Side-chain swaps in a minibinder against a thiamine-binding protein domain

The surface that the binder covers is a largely nonpolar patch of beta strands, bordered by loops and the start of a helix. It belongs to a thiamine-binding protein domain-containing protein from Bacillota, and the sequence used here may be a single domain of that protein. The binder is a helical miniprotein of 94 residues.

Target sequence: MKVCELTLVPLGQGTSCSKYVAGALDSIKDMEGIQYELNPMGTVIAAEELSTLYKAIEIMQESVFKKGANRVYSVIKIDDRRDKERDFHEKIKSVEEKLEK

Starting binder sequence: SATRRLLRETIALARAFADKYAPEHRPVVDRAQRAFDDGDVPEAVAIHAVKEVAAQFARYIGVERLKNGDGNADLKSYAERFTDAIERGLDMLQ

Every structure and outcome described here reflects how a structure prediction model sees the interface, and none is a laboratory measurement. Each variant is made from, and compared with, the incumbent, meaning the best design so far. The starting binder meets the target through helices 3 and 4 and the loop between them.

The first variant, A55T+D70T, is expected to reduce affinity. In the starting binder, A55 of helix 3 rests against target Y73, while D70 in the loop hydrogen bonds to target S16 and S18. Threonine adds a branch at the first site and removes a charge at the second. Either could be harmful, but the variant cannot be placed on the target with confidence, and the two effects are not separated.

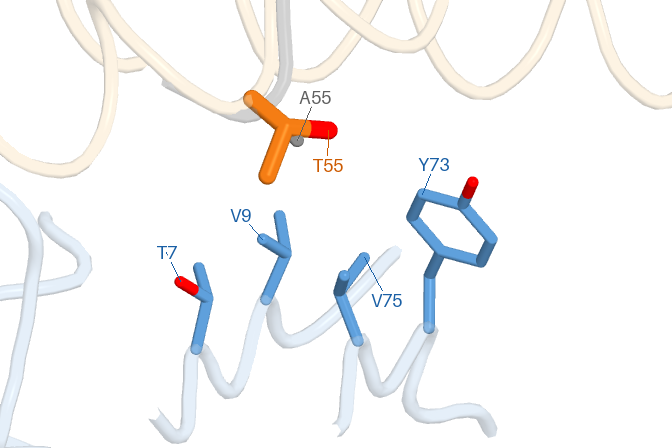
The A55T swap near target T7, V9, Y73 and V75, with the old side chain in gray, the new one in orange and target residues in blue. These views use one predicted model apiece and draw its polar contacts as dashes; the description keeps to bonds found in a majority of the models.

R59H, in helix 3, is expected to enhance affinity greatly. Arginine lies against target T7, M41 and G42 and hydrogen bonds to the M41 backbone. Histidine keeps those neighbors but bonds to the G42 backbone instead. Binder H25, V28 and F57 now close around target M41, although binder E87 loses its bond to the backbone of target G12. The compact ring plausibly lets the binder settle more closely over the M41 loop. This variant becomes the incumbent.

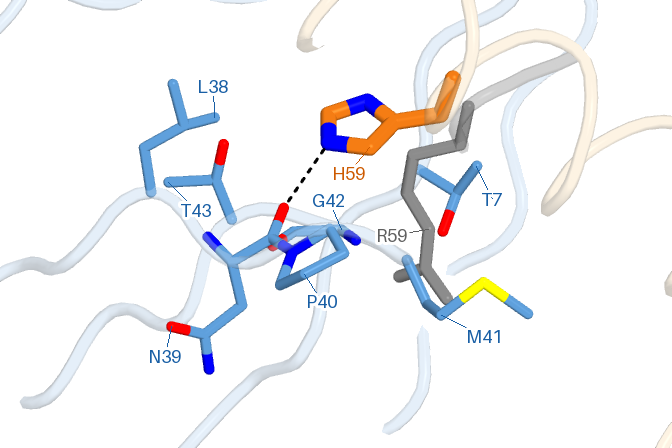
The R59H swap beside target T7 and the stretch from L38 to T43.

With I86M, affinity is expected to fall sharply. I86 of helix 4 sits against target L11 and Y73, whereas the methionine variant has no reliable modelled placement. Both side chains are hydrophobic, so shape is the likelier issue: a short, branched residue may fit this patch better than a long, flexible one.

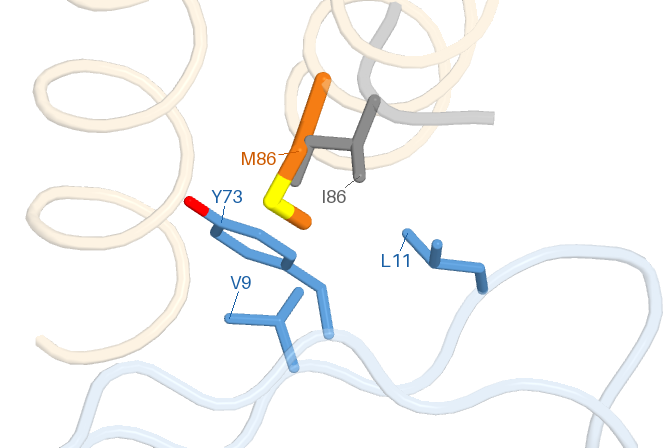
The I86M swap among target V9, L11 and Y73.

A large reduction in affinity is also expected from D70P. The incumbent's aspartate hydrogen bonds to target S18, near the start of a helix, where a negative charge is generally favorable. Proline cannot make that side-chain bond and restricts the binder's loop. Either may explain why the prediction no longer settles on a bound arrangement.

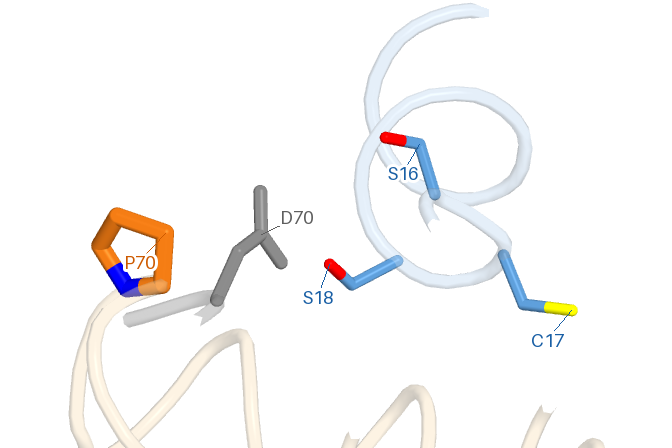
The D70P swap next to target S16, C17 and S18.

A55N is expected to reduce affinity strongly. The alanine methyl group meets target Y73, and with asparagine in its place the binder's position becomes uncertain. There is probably little room here for a larger, polar group, a reading that also fits the earlier variant carrying threonine.

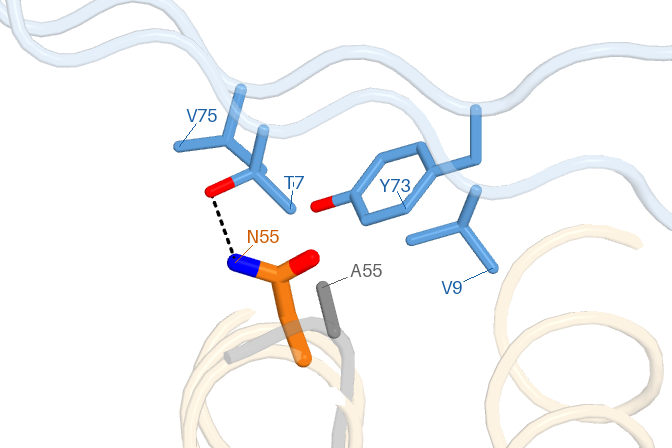
The A55N swap facing target T7, V9, Y73 and V75.

For E87N, in helix 4, the expectation is much reduced affinity. The glutamate only grazes target G12 and R71 in the incumbent, and the variant yields no trustworthy complex, so direct contacts do not explain the size of the loss. Attraction between the acid and the positive charge of R71 may contribute.

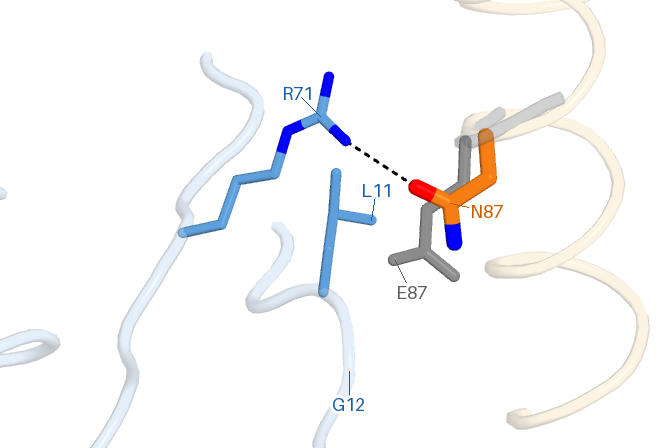
The E87N swap with target L11, G12 and R71.

V28R, in helix 2, is expected to enhance affinity and is carried forward. Valine and arginine both touch target M41, and no new partner appears. The hydrocarbon stem of arginine can stand in for a small nonpolar side chain, but the contacts offer no clear reason for the gain.

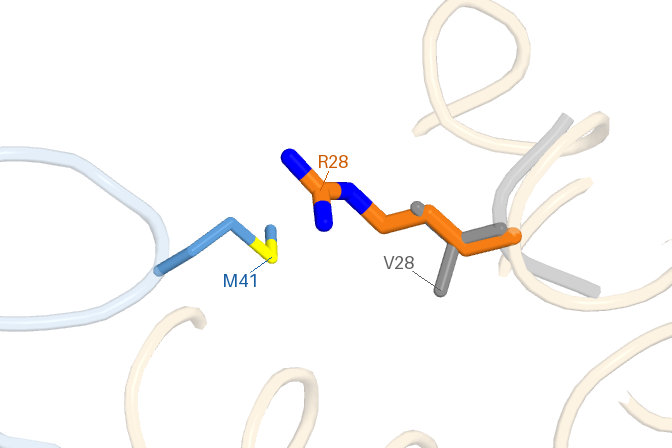
The V28R swap alongside target M41.

Affinity is expected to rise with R65Q, in helix 3. Arginine hydrogen bonds to the side chain and backbone of target S16. Glutamine instead bonds to the backbone of target T15, C17 and S18 and lies against S18. Its amide can both donate and accept hydrogen bonds, which seems well suited to this turn from loop into helix. Binder D70 trades a bond to the target S18 backbone for one to S16, binder E52 and H59 reach target V75 and V21 respectively, and binder T83 leaves target L11. The swap joins the incumbent.

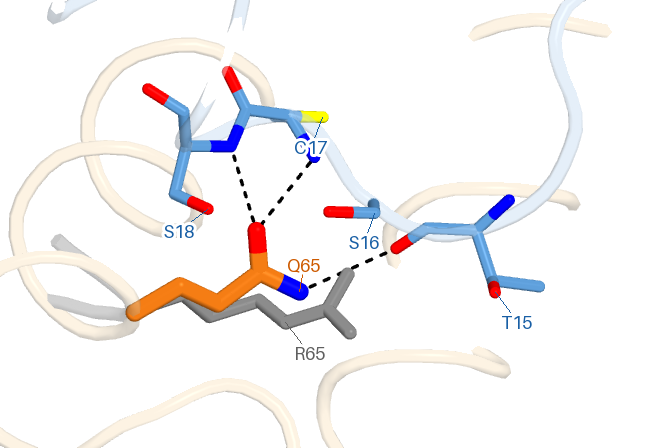
The R65Q swap at target T15, S16, C17 and S18.

F57Y+A79R is expected to reduce affinity. In helix 3, tyrosine meets target M41 as phenylalanine does. In helix 4, A79 hardly reaches target T15 and C17, whereas arginine lies against both and hydrogen bonds to the backbone of target P10 and G14. Further contacts form nearby, but binder R28, E52 and H59 lose touch with target M41, V75 and V21 respectively. The binder may be shifting toward one edge of the site at the expense of the rest, though neither swap can be singled out.

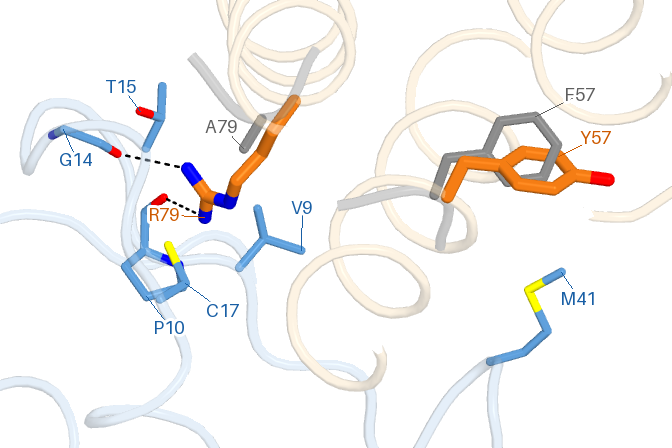
The A79R and F57Y swaps with target V9, P10, G14, T15, C17 and M41.

H59I is expected to bring a steep reduction in affinity. Isoleucine keeps target T7, V21 and M41 as neighbors and adds L8 and V9, but it cannot make histidine's hydrogen bonds to the backbone of target N39 and G42. Binder Q65 also loses its hold on target S18. The added nonpolar contact, which includes binder V63 on target P40 and binder L66 on target A22, apparently cannot replace those polar anchors.

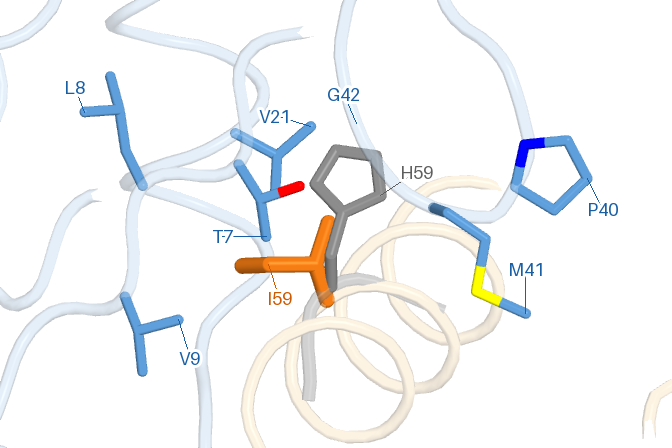
The H59I swap amid target T7, L8, V9, V21, M41 and G42.

R28A leaves expected affinity about the same. Alanine scarcely reaches target M41, and binder Y60 also slips off that residue. Losing most of the side chain at so little cost suggests that position 28 is peripheral, despite the earlier gain there. The incumbent keeps arginine.

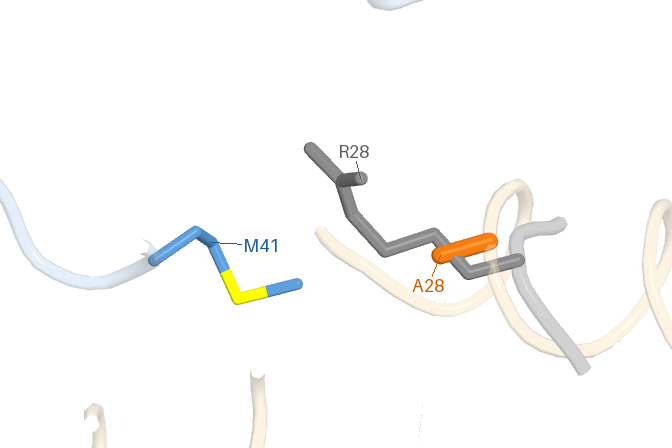
The R28A swap near target M41.

Q65K is expected to reduce affinity considerably. Glutamine's hydrogen bonds to the backbone of target T15, C17 and S18 disappear, and lysine merely brushes S16 and S18. Binder D70 loses its bond to target S16 as well, while binder T83 regains target L11. Since both lysine and arginine trail glutamine, this site appears to prefer a neutral amide to a long, positive side chain that only donates hydrogen bonds.

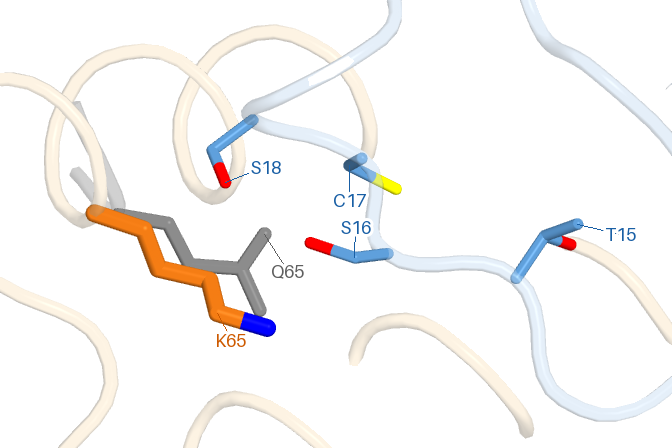
The Q65K swap beside target residues T15 to S18.

Together, K51L+D70E are expected to enhance affinity, and both pass into the incumbent. Leucine in helix 3 retains lysine's contact with target Y73, offering the ring a wholly nonpolar partner. Glutamate retains aspartate's hydrogen bonds to target S16 and S18 and also rests against S16. Either change could help, and this variant alone cannot divide the credit.

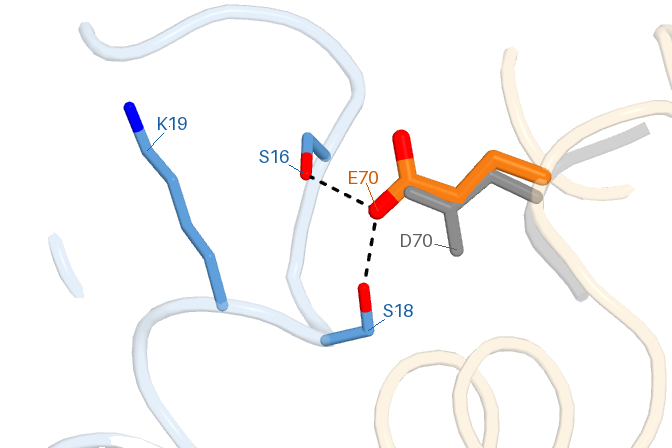
The D70E swap with target S16, S18 and K19.

Little change in affinity is expected from E52V+I86V, which is not kept. At position 52 in helix 3, valine stays on target V75 but gives up the salt bridge to target K77, and binder R28 now lies near that like charge. V86 holds target L11 and Y73 but loses V9, which binder A55 and T83 pick up. The incumbent's salt bridge from E87 to target R71 also goes. The repacking may offset these losses, and valine, unlike methionine, preserves the branching of isoleucine.

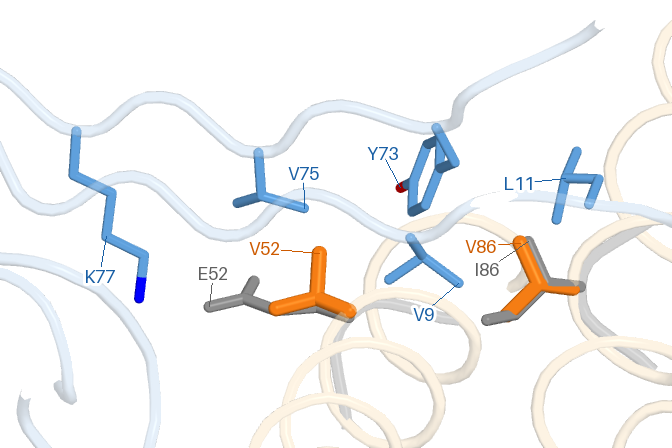
The I86V and E52V swaps over target V9, L11, Y73, V75 and K77.

R28V restores the starting residue and is expected to leave affinity essentially unchanged. Both side chains contact target M41, and the loss of binder E80's contact with target T15 has no evident cost. The advantage arginine shows in the earlier design is thus not apparent in this one, although it stays in the incumbent.

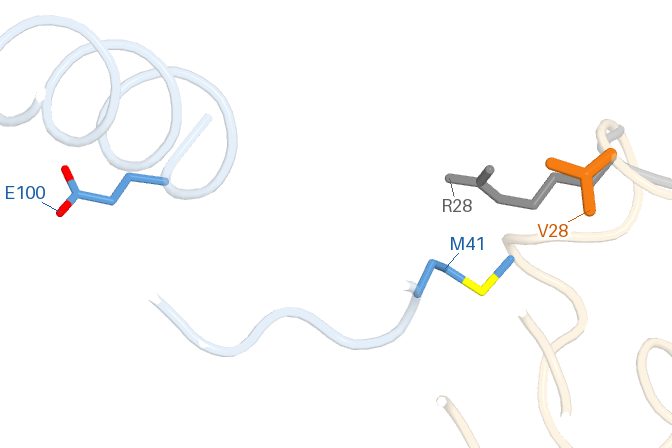
The R28V swap shown with target M41 and E100.

Reduced affinity is the expectation for H59Q+E87D. Glutamine sits against target T7, M41 and G42 but lacks histidine's bond to the G42 backbone. Aspartate maintains the salt bridge with target R71, adds a hydrogen bond to it through the binder backbone, and touches target L11. The missing bond at position 59 is the likelier cause, in keeping with the isoleucine result, but neither swap is tested alone.

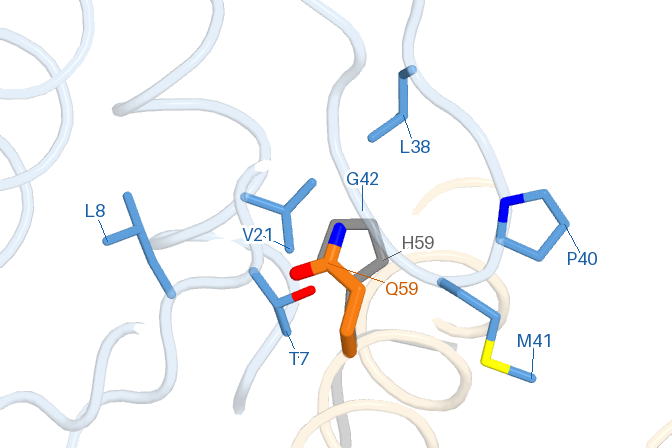
The H59Q swap among target T7, V21, L38, P40, M41 and G42.

E70D is expected to have no appreciable effect on affinity, so glutamate remains. The shorter acid no longer rests against target S16 but still hydrogen bonds to S16 and S18. Either carboxylate seems to serve, which points to K51L as the probable source of the gain from K51L+D70E.

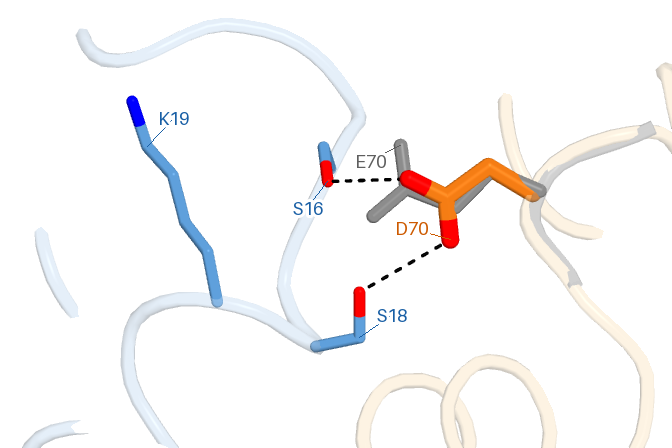
The E70D swap next to target S16, S18 and K19.

With Y60L, in helix 3, expected affinity holds steady. Leucine covers target P40 and M41 as tyrosine does, and the hydrogen bond to P40 survives, as it runs from backbone to backbone. The aromatic ring and its hydroxyl appear dispensable, and the incumbent is unchanged.

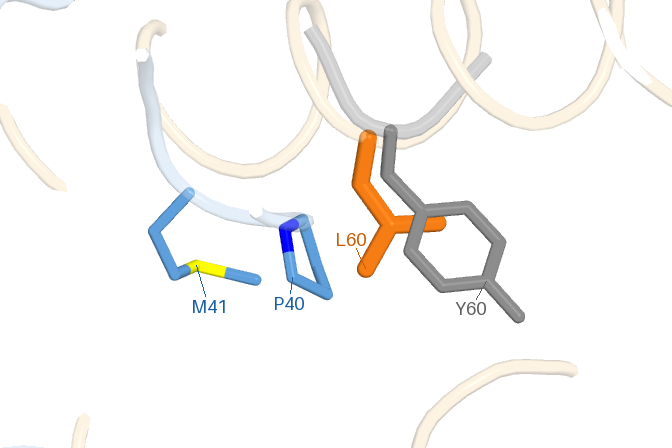
The Y60L swap against target P40 and M41.

The best design overall carries V28R+K51L+R59H+R65Q+D70E. Its interface is predicted with confidence, and the combined swaps are expected to enhance affinity greatly over the starting binder.

Final binder sequence: SATRRLLRETIALARAFADKYAPEHRPRVDRAQRAFDDGDVPEAVAIHAVLEVAAQFAHYIGVEQLKNGEGNADLKSYAERFTDAIERGLDMLQ

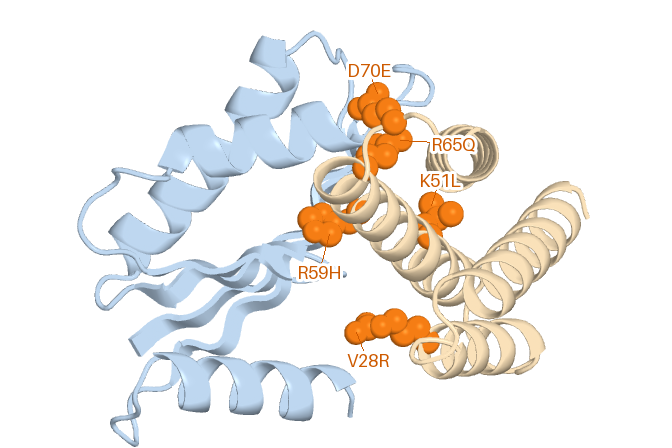
The whole final complex, with the target in pale blue, the binder in pale orange and the side chains that differ from the start as orange spheres.

The predictions favor a binder that lays compact nonpolar side chains on the target's strands and hydrogen bonds to the exposed backbone beside them. The clearest preferences are histidine at binder position 59, bonded to target G42, and glutamine at 65, bonded to target T15, C17 and S18. An acid of either length at binder position 70 engages target S16 and S18. Around target Y73, the favored binder residues are alanine at 55, a branched hydrophobic residue at 86 and probably leucine at 51. An acid at binder position 87, near target R71, also appears useful. Binder positions 28 and 60, beside target M41, are more forgiving, and the salt bridge from binder E52 does not seem essential.

The same predictions argue against isoleucine or arginine at binder position 59, a positive side chain at 65, proline at 70, a larger polar residue at 55, methionine at 86 and asparagine at 87. They do not reward extra contact for its own sake, least of all when it costs the hydrogen bonds to the target's backbone.